Designing a minibinder for a Bacillota NUDIX hydrolase

The target is a NUDIX hydrolase from Bacillota: MSRLEEKTVNIEKIFTGKVISLQVEDVELPNGKMSKREVIKHPGAVAVLAITDDEKIVMVEQYRKALEKTIVEIPAGKLEAGEDPEVCAKRELEEETGYDCKELEWLISFYTSPGFADEIIHLYIAKGLEKKENAASPDEDEFVNLLELTLEEAEQYIKKQKIYDAKTAYAIQYLQLQKVLKK

The starting minibinder is: GQEEREAAILAQLEAAIARVRALRKALSAAAKARGGPLTEEEKQLRRDIRQAILRAKHSRDLGDLKEESLDKATNLVRRVEKKVNDYIAQ

Backbone model:
């Protein structure tokens, strides 16, 4: 059985940004030959599937410049340096939505684009939501709009491409599966 | 130089964010020690903190390096910090 590892021999940093960095690595392939790999480094992120007591999914609507679109997603945010993902998930839920939660459980972690980036998302499910701030009228100055969708509404948002990212689609499909398996 | 100034401005923003996050925890801890829920004023302060943090993260994460924009975000966070500190001191 041949070893699949590509050993890094040299790293050339091309760009260091606020969120990502780009580097080119010289690697030694398993057959001993040299090659190059374009790699984007990312700090990692958490996402939270937050379910209200009346079984609605807490969502955020925001403009994504990379897509040049406004889409609807489950709350998510980047890890801070050295931050435990579970701590980050609870913090990001509160900062993006104002909700605390009584239960927070890791669901899955996955790489988003392993062919060229090490971005990982740690997805948690949160229940027992409690709003720890005043209820607010819609704030037109906010960078995100908050929504609470039923599962059926989220399914329609997927069909209409209002929900259009993988982590949110996975979360909705997870709930659809749980509904099918539930007695 | 300009790079040093930008780094200092970002460091001030990061420090301000850290201080209001600590104050948010302090409000929750005080309510827990009191044995009761957050008061309406405390709920409003938490909303003010959340909004300031969201605006600061937007400026920081989207790479808006203009001194004016980062200063505005820092000043918003500091105003909220002062408001929370004044509440705690009463």
């Amino acid at each position: 059985m041949s070893r699949l590892e590509e050993k890094t021999v040299n790293i050339e940093k091309i760009f260091t940004g606020k969120v990502i960095s780009l580097q080119v690595e010289d690697v030694e392939l398993p057959n001993g030959k040299m090659s190059k790999r374009e790699v984007i480094k990312h700090p990692g992120a958490v996402a939270v599937l937050a379910i209200t007591d009346d079984e609605k999914i807490v969502m955020v609507e925001q403009y994504r410049k990379a897509l040049e679109k406004t889409i609807v997603e489950i709350p998510a945010g980047k890890l801070e340096a050295g931050e435990d993902p579970e701590v980050c998930a609870k913090r990001e839920l509160e900062e993006e939505t104002g909700y605390d939660c009584k239960e927070l459980e890791w669901l899955i972690s996955f790489y988003t684009s392993p062919g060229f980036a090490d971005e990982i998302i740690h997805l948690y499910i949160a229940k027992g939501l409690e709003k720890k701030e005043n209820a607010a009228s819609p704030d037109e100055d906010e960078f995100v709009n908050l929504l609470e969708l039923t599962l059926e509404e989220a399914e329609q948002y997927i069909k209409k491409q209002k929900i259009y990212d993988a982590k949110t689609a996975y979360a909705i499909q997870y709930l659809q599966l749980q509904k099918v398996l539930k007695k | 130089g300009q790079e040093e100034r930008e780094a200092a401005i970002l460091a001030q923003l990061e420090a301000a964010i850290a201080r209001v996050r600590a104050l948010r925890k302090a409000l929750s801890a005080a309510a827990k020690a009191r044995g009761g829920p957050l008061t309406e004023e405390e709920k409003q302060l938490r909303r003010d903190i959340r909004q300031a943090i969201l605006r600061a993260k937007h400026s920081r994460d989207l790479g808006d390096l203009k001194e004016e924009s980062l200063d505005k975000a820092t000043n918003l966070v500091r105003r909220v910090e002062k408001k929370v500190n004044d509440y705690i001191a009463q």

Every structure and binding effect described here is computed, and none has been measured.

What happens when binder glutamine 51 goes to lysine and leucine 62 to aspartate? The pair is expected to help. Neither original residue keeps hold of the target, whereas Lys51, in helix 2, grazes target Glu140 and Asp141, and loop residue Asp62 grazes target Lys18. Matching opposite charges may explain the gain. This design becomes the incumbent, on which the next step builds.

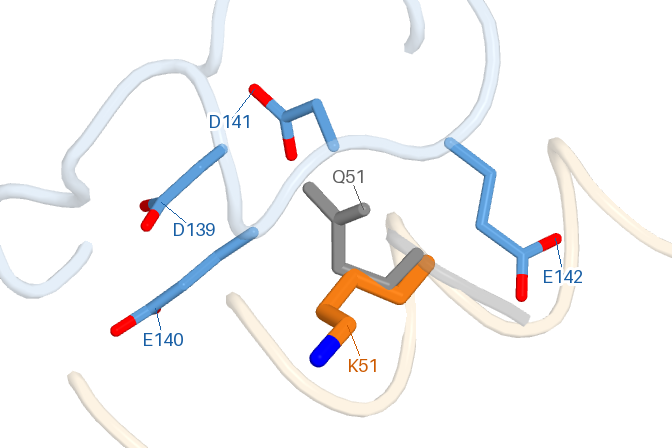
Binder glutamine 51 to lysine near target Glu140 and Asp141, with the old side chain gray, the new one orange and target residues blue. These views use one predicted model apiece and draw its polar contacts as dashes; the text goes by what most predictions agree on, which may be fewer bonds.

What about alanine 18 to glutamate, leucine 38 to glutamine and isoleucine 53 to valine? Together they are expected to help, and all are kept. In the binder's loop, Gln38 rests against target Lys132 as leucine does, but adds a hydrogen bond to its backbone. Val53 preserves the contact with target Glu95. However, Glu18 sits near the like-charged target Glu80, and binder Arg24 and Arg46 lose salt bridges, so the contacts only partly explain the result.

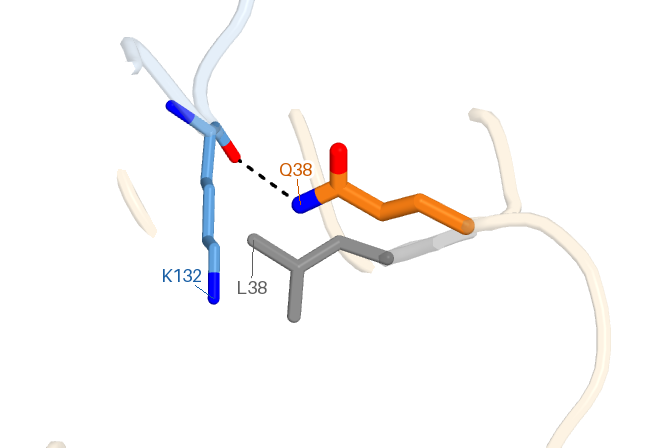
Binder leucine 38 to glutamine beside target Lys132.

How does the design respond to glutamine 38 to tryptophan with arginine 50 to tyrosine? This step is expected to hurt badly. In the incumbent, Arg50 reaches from helix 2 to lie against target Glu95, Thr97 and Gly98, hydrogen-bond to the Glu96 backbone and form a salt bridge with Glu133. Tyrosine lacks the charge for that job, though tryptophan may also disturb the bond to target Lys132. The variant cannot be placed reliably on the target, so its contacts are unknown.

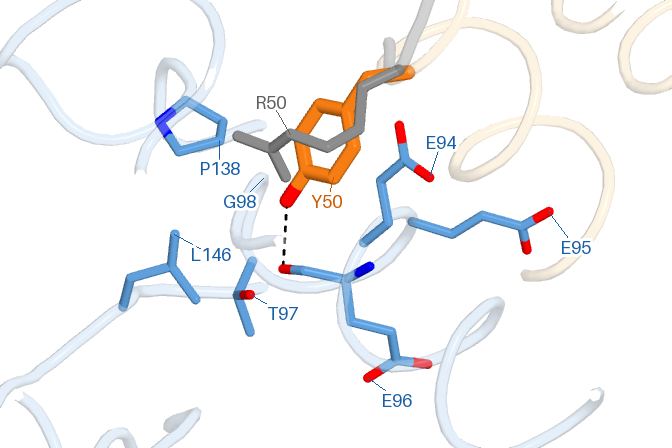
Binder arginine 50 to tyrosine, with target residues Glu94 through Gly98.

What comes of swapping two basic residues in helix 2, lysine 57 to arginine and arginine 60 to lysine? Little difference is expected, and the incumbent stays. Arg57 retains the salt bridges to target Glu92 and Glu95 and adds Glu96. Meanwhile, position 60 gives up its bridge to target Glu80 and only brushes Lys18. The gains and losses may cancel.

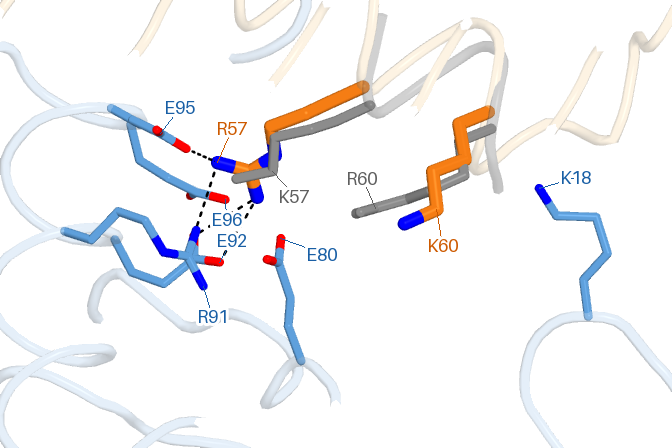
Binder lysine 57 to arginine and arginine 60 to lysine, with target Lys18, Glu80, Glu92, Glu95 and Glu96.

And glutamate 6 to proline alongside arginine 50 to valine? These changes are expected to hurt severely, and no dependable binding arrangement emerges. Valine is too short and nonpolar to reproduce arginine's bonds. Proline cannot replace the salt bridge between binder Glu6 and target Lys18, and it may distort helix 1. Either could be responsible.

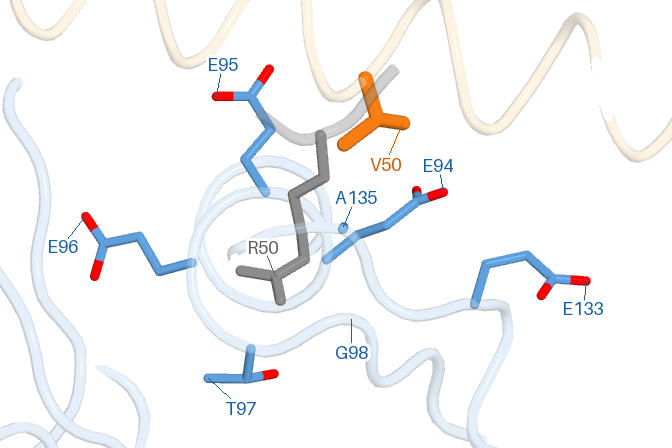
Binder arginine 50 to valine, with target Glu94 through Gly98 and Glu133.

What follows from arginine 24 to lysine and lysine 57 to isoleucine? The combination is expected to hurt a great deal, leaving the binder's placement uncertain. In the incumbent, Arg24 on helix 1 pairs with target Glu94, and Lys57 with target Glu92 and Glu95. Putting a greasy side chain among those acids is a plausible cause, although the change at position 24 may contribute.

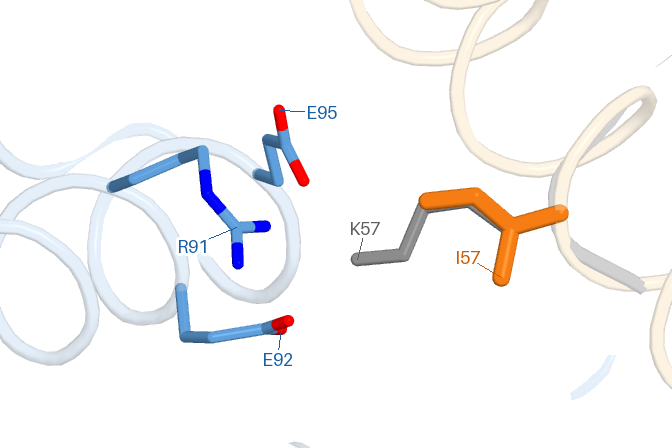
Binder lysine 57 to isoleucine, overlaid on the incumbent's pose beside target Arg91, Glu92 and Glu95.

How do arginine 46 to tyrosine and glutamate 81 to arginine fare? They are expected to help, giving a new incumbent. Tyr46, in helix 2, lies against target Lys132 and Glu133 just as arginine does, while position 81, in helix 3, has no lasting target contact either way. Elsewhere, binder Arg24 gains a salt bridge to target Asp100, binder Arg47 bonds to the backbone of target Asn134, and binder Glu14 no longer sits close to target Glu80. The benefit may therefore be indirect, and neither change can claim it alone.

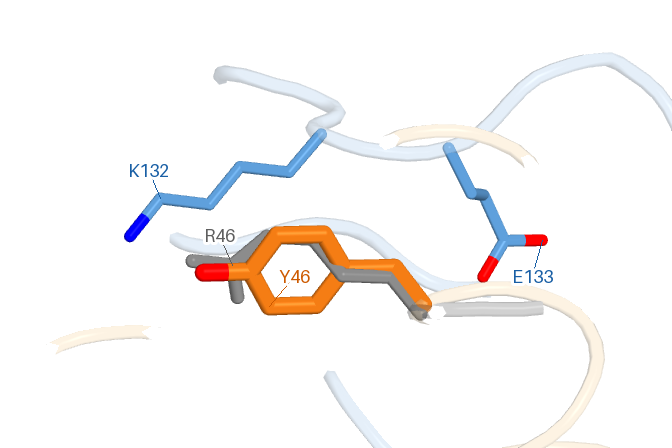
Binder arginine 46 to tyrosine beside target Lys132 and Glu133.

What if glutamate 18 goes to serine and arginine 50 to lysine? This is expected to hurt greatly. Ser18 removes a like charge near target Glu80, which seems harmless. Lys50 still touches target Glu95 and bridges to Glu133, but loses the Glu96 backbone bond and the contacts with Thr97 and Gly98. Binder Arg47 also shifts partners. Charge alone seems insufficient at position 50, where arginine's broad, hydrogen-bonding tip probably matters.

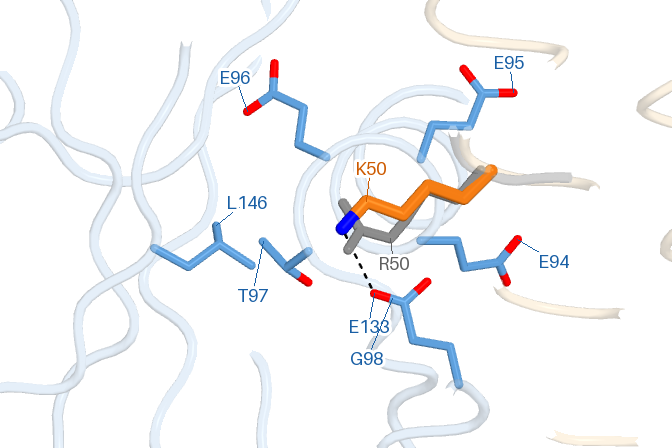
Binder arginine 50 to lysine, with target Glu94 through Gly98 and Glu133.

Where do glutamine 38 to phenylalanine and arginine 50 to phenylalanine lead? They are expected to hurt heavily, and the modelled complex is too uncertain to read. A phenyl ring offers neither glutamine's hydrogen bonding near target Lys132 nor arginine's charge near target Glu133, which may account for the drop.

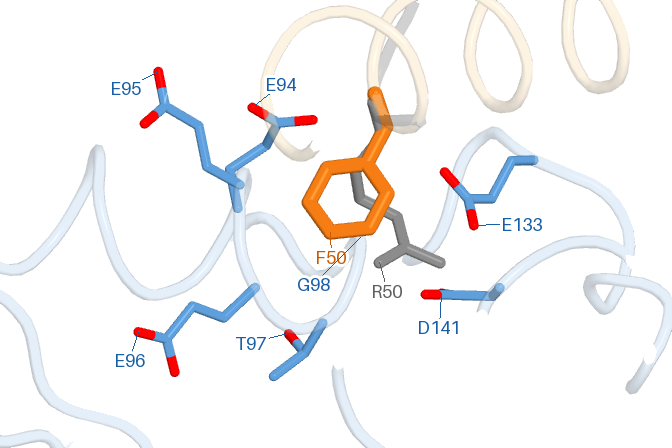
Binder arginine 50 to phenylalanine, overlaid on the incumbent's pose with target Glu94 through Gly98 and Glu133.

What is the effect of glutamate 6 to aspartate with lysine 43 to methionine? Predicted binding hardly moves, so neither is kept. The shorter Asp6 loses the salt bridge to target Lys18. Met43, in helix 2, maintains contact with target Glu133 and Asn134 and adds a main-chain hydrogen bond to the latter, while binder Arg47 gains a bridge to target Glu142. Position 43 appears not to need a charge.

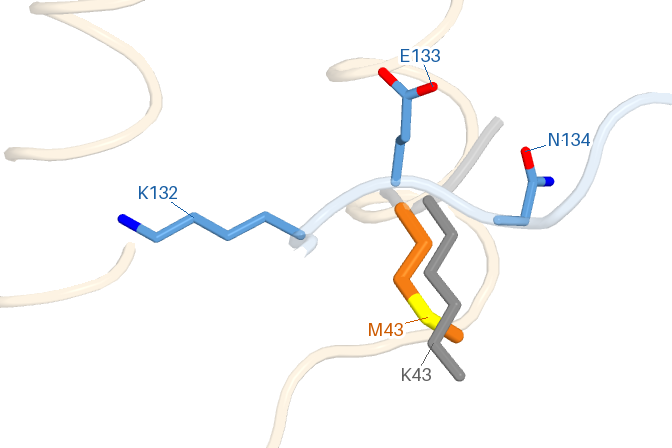
Binder lysine 43 to methionine beside target Lys132, Glu133 and Asn134.

How about arginine 24 to aspartate, arginine 47 to tryptophan and glycine 63 to tryptophan? The trio is expected to hurt sharply, with no trustworthy fit to the target. Asp24 reverses a charge that faces target Glu94 and Asp100. Trp47 replaces a helix 2 arginine that bonds to the backbone of target Asn134 and Ala135, and Trp63 adds bulk to a loop skimming target Lys18. Any of these could do damage.

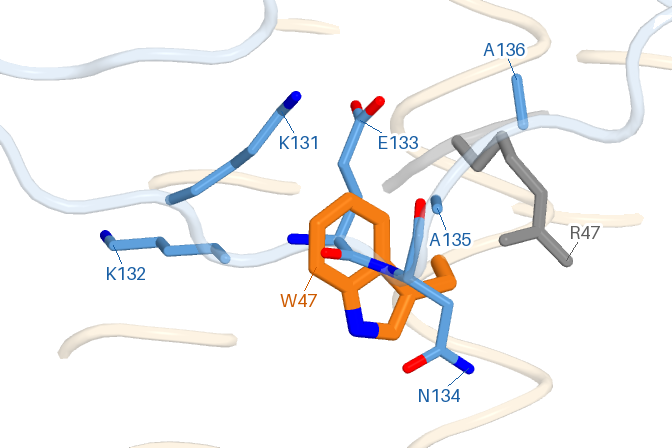
Binder arginine 47 to tryptophan, overlaid on the incumbent's pose along target Lys131 through Ala136.

What do glutamine 38 to leucine, lysine 43 to glutamine and lysine 51 to arginine do? They are expected neither to help nor to hurt, and the incumbent stands. Leu38 touches target Lys132 without the hydrogen bond, Gln43 extends its contacts to that same lysine, and Arg51 leans on target Glu140 in place of a salt bridge. This suggests that the Gln38 hydrogen bond is dispensable.

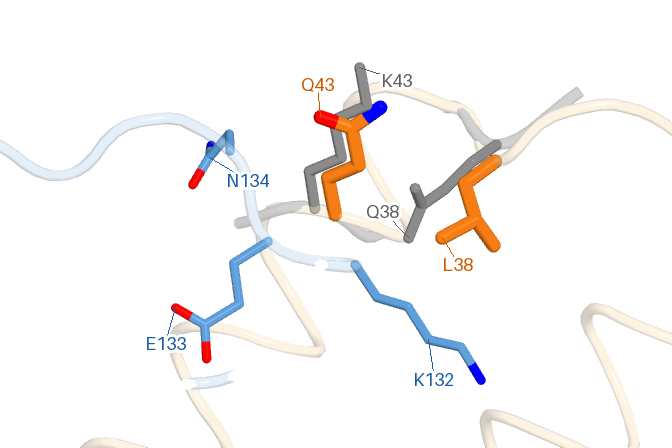
Binder lysine 43 to glutamine and glutamine 38 to leucine, with target Lys132 through Asn134.

What happens with arginine 21 to isoleucine and arginine 47 to methionine? The step is expected to hurt badly and yields no reliable complex. In the incumbent, Arg21 on helix 1 bridges to target Glu80 and Glu95, while Arg47 grips the backbone of target Asn134 and Ala135. Hydrophobic side chains presumably fill neither role, but their effects cannot be separated.

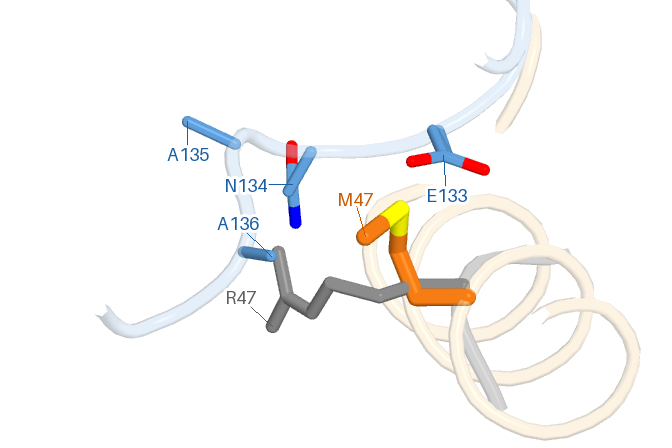
Binder arginine 47 to methionine, overlaid on the incumbent's pose along target Glu133 through Ala136.

How does the binder take arginine 24 to lysine, histidine 58 to tryptophan and aspartate 61 to glutamate? These changes are expected to hurt. On helix 2, Trp58 keeps the contact with target Phe143, and Glu61 keeps the bridge to target Lys78. Lys24 still touches target Glu94 but loses the salt bridges to it and Asp100. That loss is the most visible explanation, despite a new bridge from binder Arg55 to target Asp141.

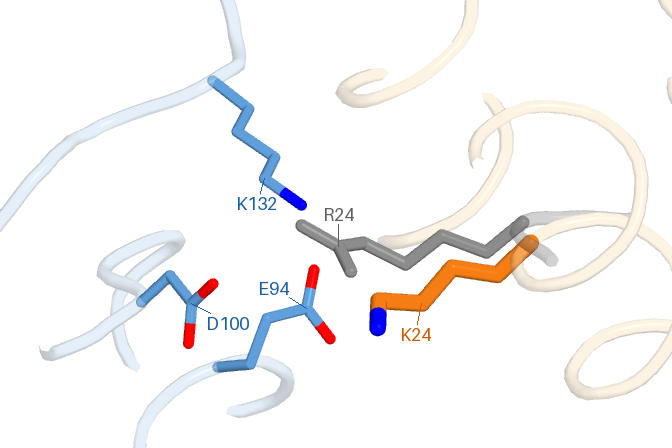
Binder arginine 24 to lysine, with target Glu94, Asp100 and Lys132.

And what of tyrosine 46 to methionine with lysine 51 to glutamate? The pair is expected to hurt. Met46 preserves the contacts with target Lys132 and Glu133, but Glu51 turns a salt bridge with target Glu140 into a meeting of like charges. Repulsion is a likely contributor, and binder Arg47 also loses its bond to the backbone of target Asn134.

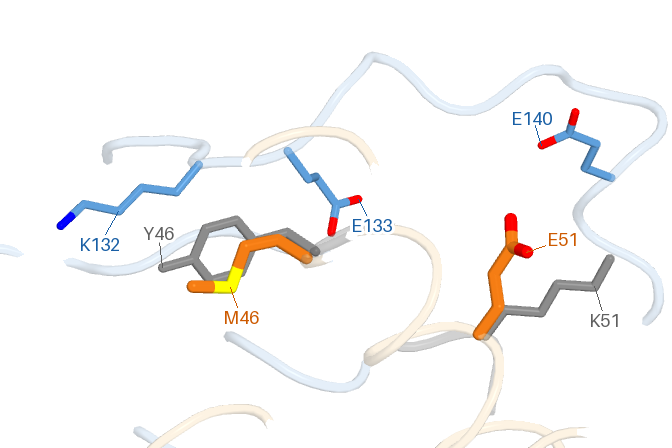
Binder tyrosine 46 to methionine and lysine 51 to glutamate, with target Lys132, Glu133 and Glu140.

The best design comes from the seventh step and carries Glu18, Gln38, Tyr46, Lys51, Val53, Asp62 and Arg81. It is predicted to be far better than the start, with a confidently modelled interface.

Its sequence is: GQEEREAAILAQLEAAIERVRALRKALSAAAKARGGPQTEEEKQLYRDIRKAVLRAKHSRDDGDLKEESLDKATNLVRRVRKKVNDYIAQ

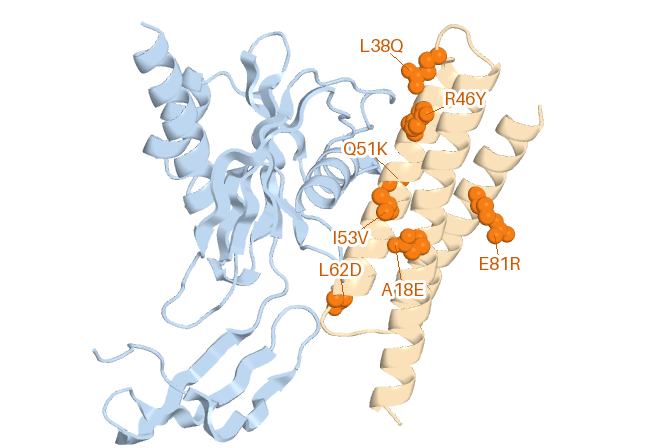
The final complex, with the target pale blue, the binder pale orange and side chains that differ from the start as orange spheres.

The predictions favor a binder that presents long, positive side chains to this target's acidic surface. The strongest case is for arginine at binder position 50, which engages both the backbone of target Glu96 and the charge of Glu133. Every step that replaces it fares far worse, even with lysine, although it is never changed alone. Binder Arg21, Arg24 and a lysine or arginine at 57 appear to hold the acids in and around the target's Glu92 to Glu96 stretch, while binder Arg47 bonds to the target's loop backbone.

Around that core, the predictions favor a positive residue at binder position 51 facing target Glu140, and they go well with tyrosine at 46, a ring at 58 against target Phe143 and an acid at 61 beside target Lys78. Binder position 38 accepts glutamine or leucine, and 43 accepts lysine, methionine or glutamine. What they disfavor is replacing the central basic residues with aromatic or aliphatic ones, assuming lysine can stand in for arginine, and placing acids at binder positions 24 or 51.